# Side-chain replacements in a minibinder against a Comamonadaceae nucleotidyltransferase family protein

A leucine at the end of a target helix stands out in this site, with aromatic rings and a lysine side chain from the binder gathered around it. The target is a nucleotidyltransferase family protein from Comamonadaceae, and the binder is a helical minibinder of 81 residues. All structures and effects described here are computed predictions rather than measurements.

Target sequence: MPAAALSHRRSDAADDAVVVVLAAGQGRRFVQSGGSGSKLQALLQGRTVLEHVLAAVRASGLRWHVVDAMPAGSGMADSIAAGVRATSQAGAWLVLPGDLPLVQASTLVSLAQVLHVARPRGIRCVVPHYGGQRGHPVVFDALCYPALSQLSGEQGAASVVQALRALQQVQDASVPDAGVVSDVDTLEDLERLARLVGASATME

Starting binder sequence: SIIISEENKPEVKKLLKIMAKAKKKYNKQIEKDFRVAGGDRKRVRKMAHSPEFKDLVKYFKQFQKALNAYLEILEEEAANQ

Folding the sequences together gives this model.
Amino acid sequence: MPAAALSHRRSDAADDAVVVVLAAGQGRRFVQSGGSGSKLQALLQGRTVLEHVLAAVRASGLRWHVVDAMPAGSGMADSIAAGVRATSQAGAWLVLPGDLPLVQASTLVSLAQVLHVARPRGIRCVVPHYGGQRGHPVVFDALCYPALSQLSGEQGAASVVQALRALQQVQDASVPDAGVVSDVDTLEDLERLARLVGASATME
Amino acid sequence: SIIISEENKPEVKKLLKIMAKAKKKYNKQIEKDFRVAGGDRKRVRKMAHSPEFKDLVKYFKQFQKALNAYLEILEEEAANQ
């Protein structure tokens, strides 16, 4: 085999993209609903919620960075900013909350590619939708670094997405993956997802 | 559709002008920074400590502030209709 047949041109945002996994939250609503301990450490089919997310991230082949510790008083926006600053060399960020245990690896790859394809049209952000519902991860181009790296407070990147949308720089993407909207906030959420996984896992 | 009151029309007009100006400056600065980095997005990120980065942040925040003020007026007008 000639060596040229084994090499591939590096050309897309997938080679440069980083999944920023947000795992510093306390899960207060989960405990208030009757859950025990951290929602990210709660078990779903024998693995923690966070372990499900990380398994999908690893299977995607994308680089990743986990934000699992933040100073007291930090909010979601602070975690995003910290993750973006820690990965300042990335060509794109997939900002992924750690409480979406059903998200698929192929969806992560597809969303990074949607941004890559849309970039010449001036798109800097991709927002996934499932069944008309806005989901995660939200994908940001490297040119969003100024806006993301300086975020603070409780609201995530919503204010950045809102401004980018008003600038006509957001691509909404319908995806066939319900995992992008299947977050765990309460004990009821965890029990609901366990039933869904149990129903689809009849072959296991 | 939201109807803007006569009391708020001057401020809405002002905010729309601020947004348009900030958008133009932001877009121009984005294209400048991208061209300087030769299209390599990793190199654009390395410019984060340059004076150009501070200008980009400034223009984005100017747009964002004006947008938020405008949306607040729209919410007030909608609530009164």

That leucine, target L167, meets binder K23 and Y26 from helix 1 and F60 and F63 from helix 3. Binder helix 3 also runs along target P146, A147 and the helix containing A163, while binder helix 2 reaches target Q89, A90, D141 and L143. Each variant is made from the running best, initially the starting design, and compared with it.

## 1. K42H, F60V and F63V

Together, K42H, F60V and F63V give a large predicted loss. Beforehand, binder F60 lies against target A147, V160, A163 and L167, and binder F63 against target A163, A166 and L167, whereas K42 in helix 2 only grazes target D16. The variant cannot be placed reliably, so its contacts are unknown. Valines are probably too short to cover this nonpolar surface, although the three effects are not separated.

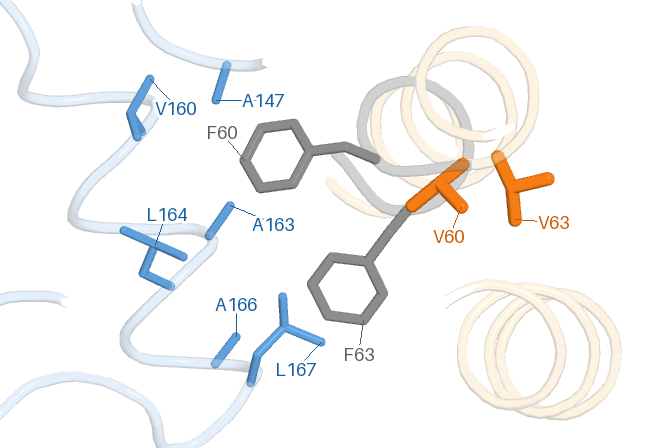
F60V and F63V laid onto the earlier design's pose, with old side chains gray, new ones orange, and target residues including A147, A163 and L167 blue. In every panel, a dashed line is a polar contact in that particular model; only those that persist from model to model count as bonds in the text.

## 2. N68H

N68H leaves predicted binding about the same. The asparagine in binder helix 3 only brushes target Q162, and histidine finds no lasting partner. Packing elsewhere shifts in both directions. The position appears peripheral, and the starting design remains the running best.

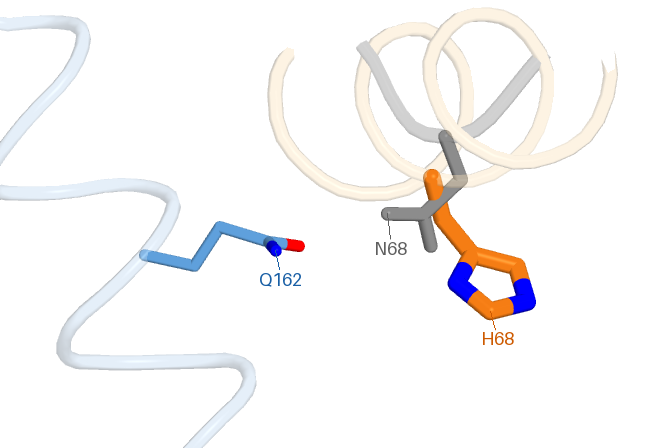
N68H beside target Q162.

## 3. V57G

With V57G, the binder is predicted to bind much more tightly. Valine in helix 3 rests on target P146, which glycine hardly reaches, but binder Y26 now meets target Q169 and binder F53 meets target L143. A branched side chain against the rigid proline may hold the helix away, so that removing it lets the surrounding surface settle closer. This variant becomes the running best.

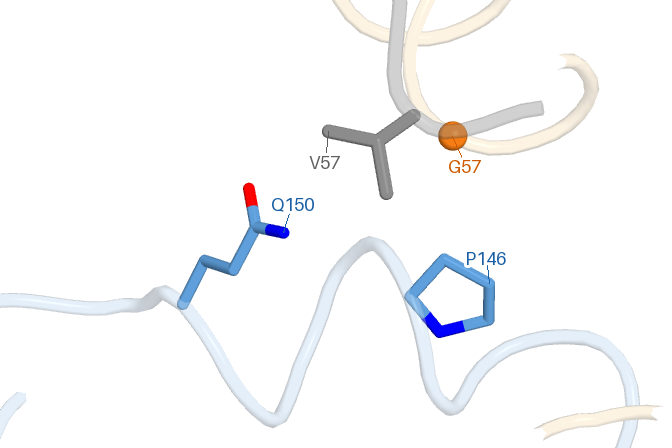
V57G with target P146 and Q150.

## 4. K46T

K46T is computed to be neutral and is not kept. Lysine and threonine at this helix 2 position both make only glancing contact with target Q89, suggesting that neither length nor positive charge matters much here.

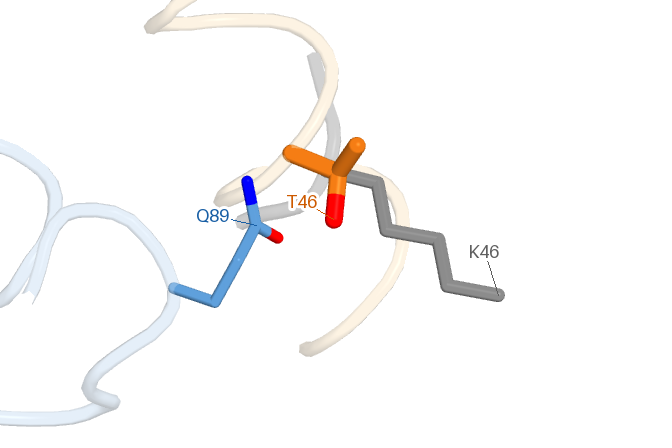
K46T beside target Q89.

## 5. F60V

F60V alone is expected to hurt severely. In the running best, this helix 3 ring spans target A147, V160, A163, L164 and L167, and with valine no dependable binding arrangement emerges. The phenylalanine likely fills a hydrophobic space between target helices that a short side chain cannot. This replacement could by itself account for the loss in variant 1.

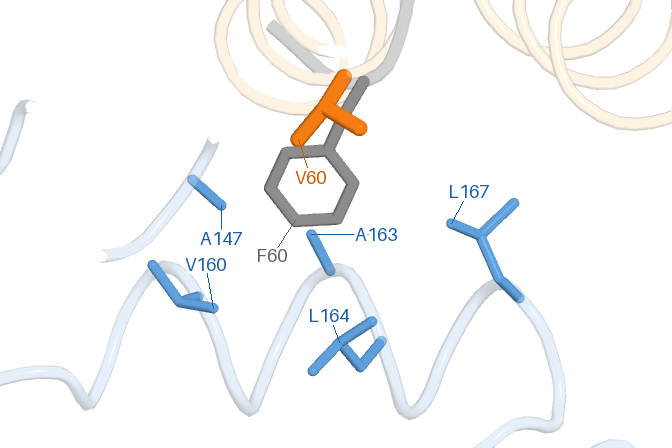
F60V laid onto the earlier design's pose, among target A147, V160, A163, L164 and L167.

## 6. V44I, A48Q and K61F

The combination of V44I, A48Q and K61F is computed to be favorable. In binder helix 3, K61 scarcely reaches target Q150, whereas phenylalanine lies against target P146, A147 and Q150. The glutamine at binder loop position 48 lightly touches target A142, L143 and Y145, and I44 in helix 2 has less contact with target L143 than valine does. Added aromatic packing is one possible explanation, but no replacement is isolated. All three enter the running best.

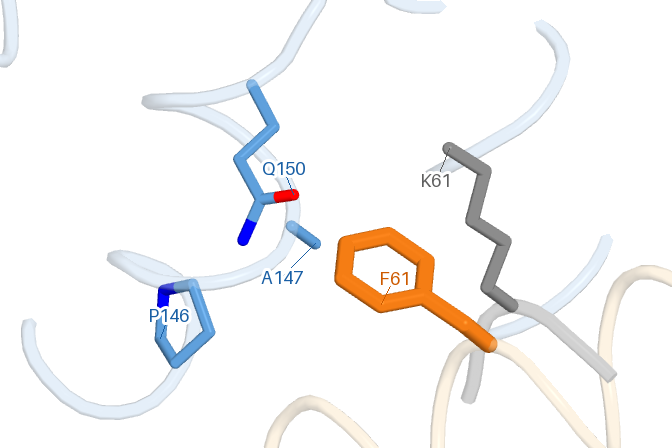
K61F with target P146, A147 and Q150.

## 7. R45A, F60P and N68L

A variant carrying R45A, F60P and N68L is predicted to bind far more weakly. It gives up the binder's F60 ring and the R45 side chain that pairs with target D16, and its position on the target is uncertain. Proline also lacks the backbone amide hydrogen that a helix needs. Given variant 5, F60P is the likeliest cause, though the others may contribute.

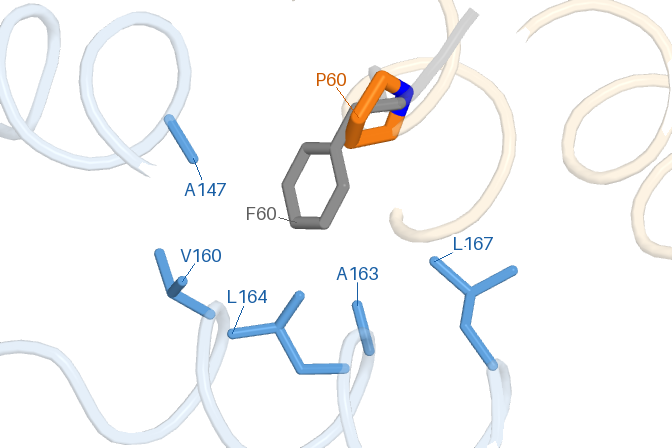
F60P laid onto the earlier design's pose, with target A147, V160, A163, L164 and L167.

## 8. R45S

R45S makes no appreciable difference to predicted binding. The arginine in helix 2 forms a salt bridge with target D16, hydrogen bonds to the backbone of target Q89 and contacts target A90, G91 and A142. Serine instead rests on Q89 and bonds to the A90 backbone, while binder I44 gains contact with target L143. The salt bridge appears dispensable, but the running best keeps arginine.

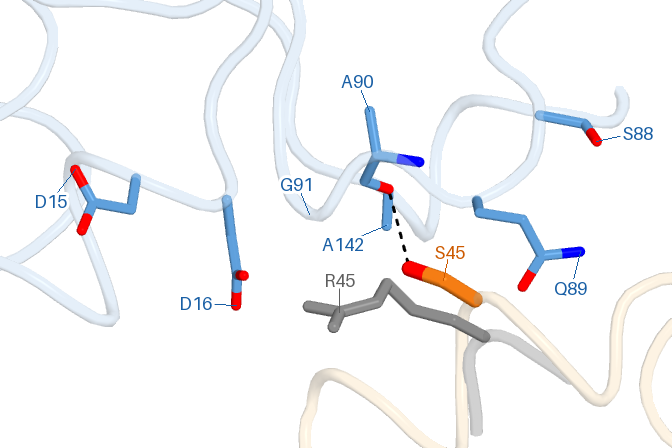
R45S near target D16, Q89, A90, G91 and A142.

## 9. D33I

D33I yields a predicted gain. Aspartate in binder helix 1 has no persistent target contact, whereas isoleucine sits against target L143. A nonpolar side chain plausibly helps bury that leucine, which a carboxylate is poorly suited to do. Other contacts rearrange: binder Q48 gains a hydrogen bond to target S88, for example, and binder F61 leaves target P146. The running best now includes I33.

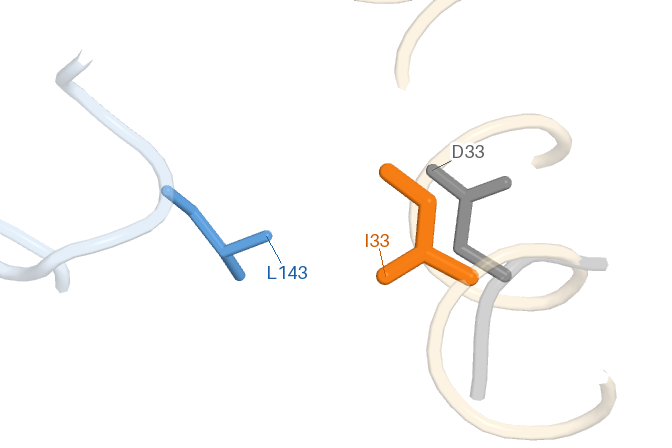
D33I beside target L143.

## 10. Q48A, F53M and F61Q

Predicted binding holds steady with Q48A, F53M and F61Q, and none is carried forward. Alanine loses the hydrogen bond to target S88 but still touches S88 and Y145. Methionine in helix 3 keeps contact with target L143 and P146 while losing Y145, and glutamine gives up the packing of binder F61 on target A147 and Q150. These lost contacts seem to count for little in this background.

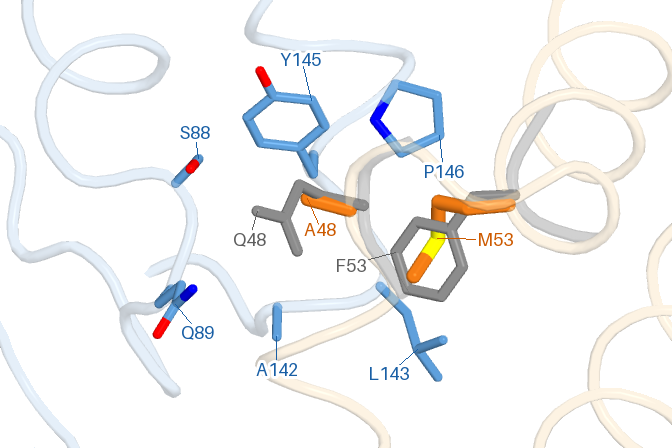
F53M and Q48A with target S88, L143, Y145 and P146.

## 11. F60L, Q64M and L67T

F60L, Q64M and L67T, all in helix 3, are together computed to be unfavorable. Leucine reaches only target L164 within the broad patch that phenylalanine covers. Methionine trades a hydrogen bond to the backbone of target S159 for wider packing on S159, V160 and A163. Threonine loses the contact that binder L67 makes with target A163 and A166. Thinner hydrophobic coverage is a reasonable explanation, though the loss cannot be assigned to one position.

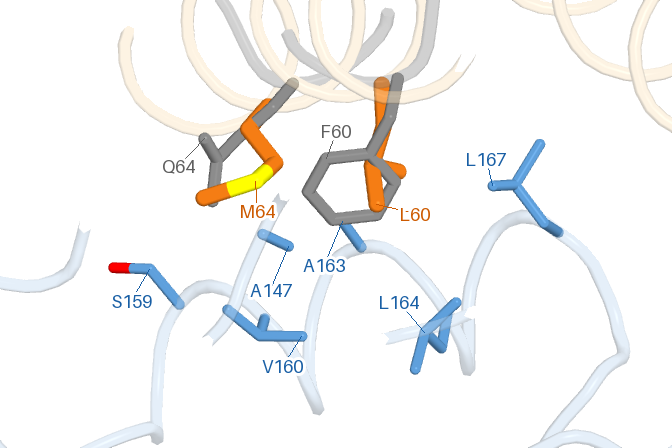
F60L and Q64M with target S159, V160, A163, L164 and L167.

## 12. L71N

L71N is expected neither to help nor to hurt, and it is not adopted. Leucine, farther along helix 3, leans on target Q162, which asparagine only skims. Contact with this polar residue at the edge of the site apparently adds little.

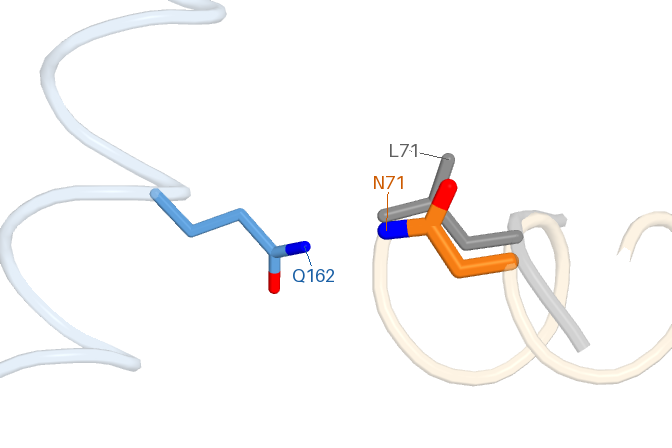
L71N beside target Q162.

## 13. R41Y, K42E and Q48A

Combining R41Y, K42E and Q48A produces essentially no predicted change. Binder R41 in helix 2 forms a salt bridge with target D141 but lies near the like charges of target R119 and R124. Tyrosine avoids that repulsion, hydrogen bonds to D141 and still contacts R119. Meanwhile, binder E42 brings a negative charge close to target D16, and binder A48 cannot hydrogen bond to target S88 through its side chain. These effects may cancel or may each be small, and the running best is unchanged.

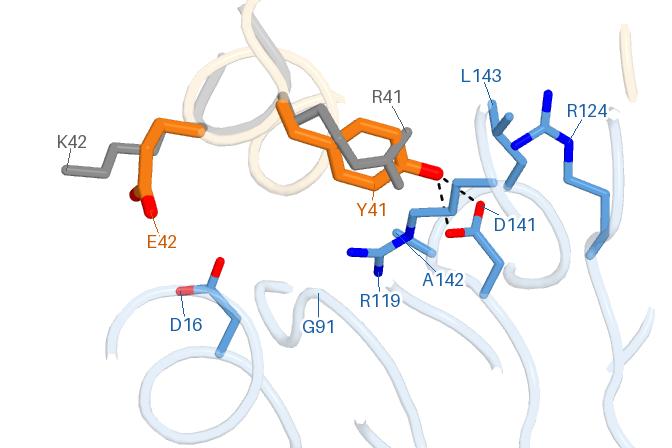
R41Y and K42E with target D16, R119, R124 and D141.

## 14. F61H

The F61H variant is predicted to bind about as well as the running best, which keeps phenylalanine. Histidine does not maintain the packing on target A147 and Q150, while binder F63 gains contact with target A163 and binder Q64 gains a hydrogen bond to target S159. Like variant 10, this cautions against crediting F61 alone for the gain in variant 6.

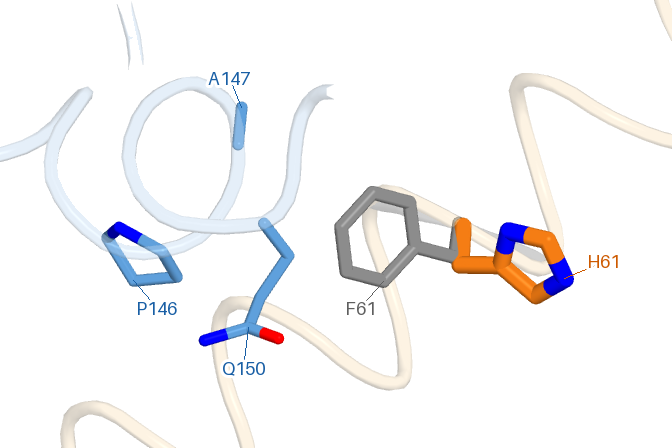
F61H with target P146, A147 and Q150.

## 15. R45M

R45M has a neutral computed effect and is not retained. Methionine covers the same target residues as arginine, namely D16, Q89, A90 and G91, and binder K42 takes over the salt bridge to D16. Along with the serine result, this suggests that position 45 accepts quite different side chains.

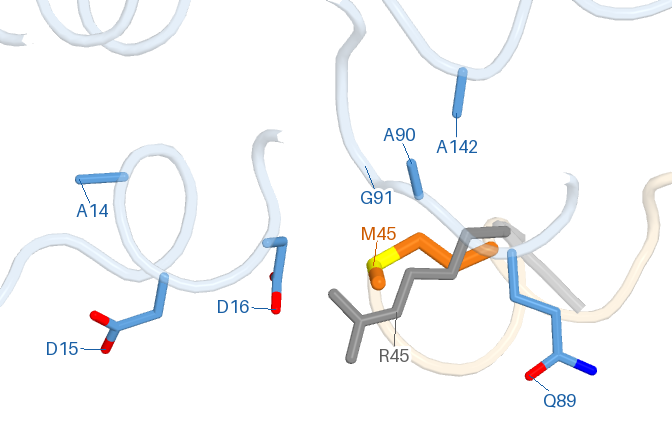
R45M near target D16, Q89, A90 and G91.

## 16. Y26L, I33W and R45M

With Y26L, I33W and R45M, the binder is predicted to bind much worse. Leucine in helix 1 still touches target L167 but loses the tyrosine's packing and hydrogen bond with target Q169. Tryptophan stays on target L143, yet binder F34 moves from L143 to target R119, and binder R41 loses its salt bridge with target D141. Methionine now contacts only target Q89 and A90. Because R45M alone is neutral, the loss probably stems from the missing tyrosine, crowding by tryptophan, or both.

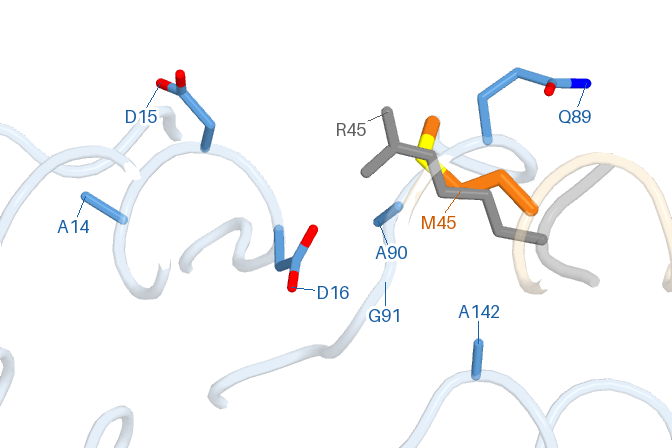
R45M with target D16, Q89, A90, G91 and A142.

## The resulting design and the preferences of the site

The overall best is variant 9, which carries D33I, V44I, A48Q, V57G and K61F. It is predicted to bind much more tightly than the starting design, and its interface is modelled with confidence.

Final binder sequence: SIIISEENKPEVKKLLKIMAKAKKKYNKQIEKIFRVAGGDRKRIRKMQHSPEFKDLGKYFFQFQKALNAYLEILEEEAANQ

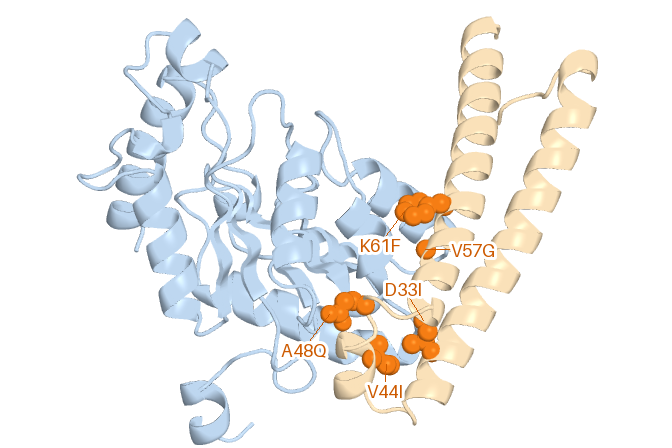
The whole final complex, with the target pale blue, the binder pale orange, and side chains that differ from the start as orange spheres.

The predictions favor a large aromatic side chain at binder position 60, where phenylalanine spans target A147, V160, A163, L164 and L167. Binder Y26, F63, Q64 and L67 extend this core with packing and hydrogen bonds. They appear worth preserving, although each is replaced only alongside other changes. The predictions also favor glycine over valine at binder position 57, opposite target P146, and a medium-sized hydrophobic residue such as isoleucine at position 33, against target L143.

Binder positions 41, 42, 45, 46, 48, 53, 61, 68 and 71 each accept a replacement, alone or in combination, with little predicted change, even where a salt bridge or hydrogen bond disappears. The changes to avoid are a smaller residue or proline at position 60, branched bulk at 57, and probably the pairing of a shorter side chain at 26 with a very large one at 33.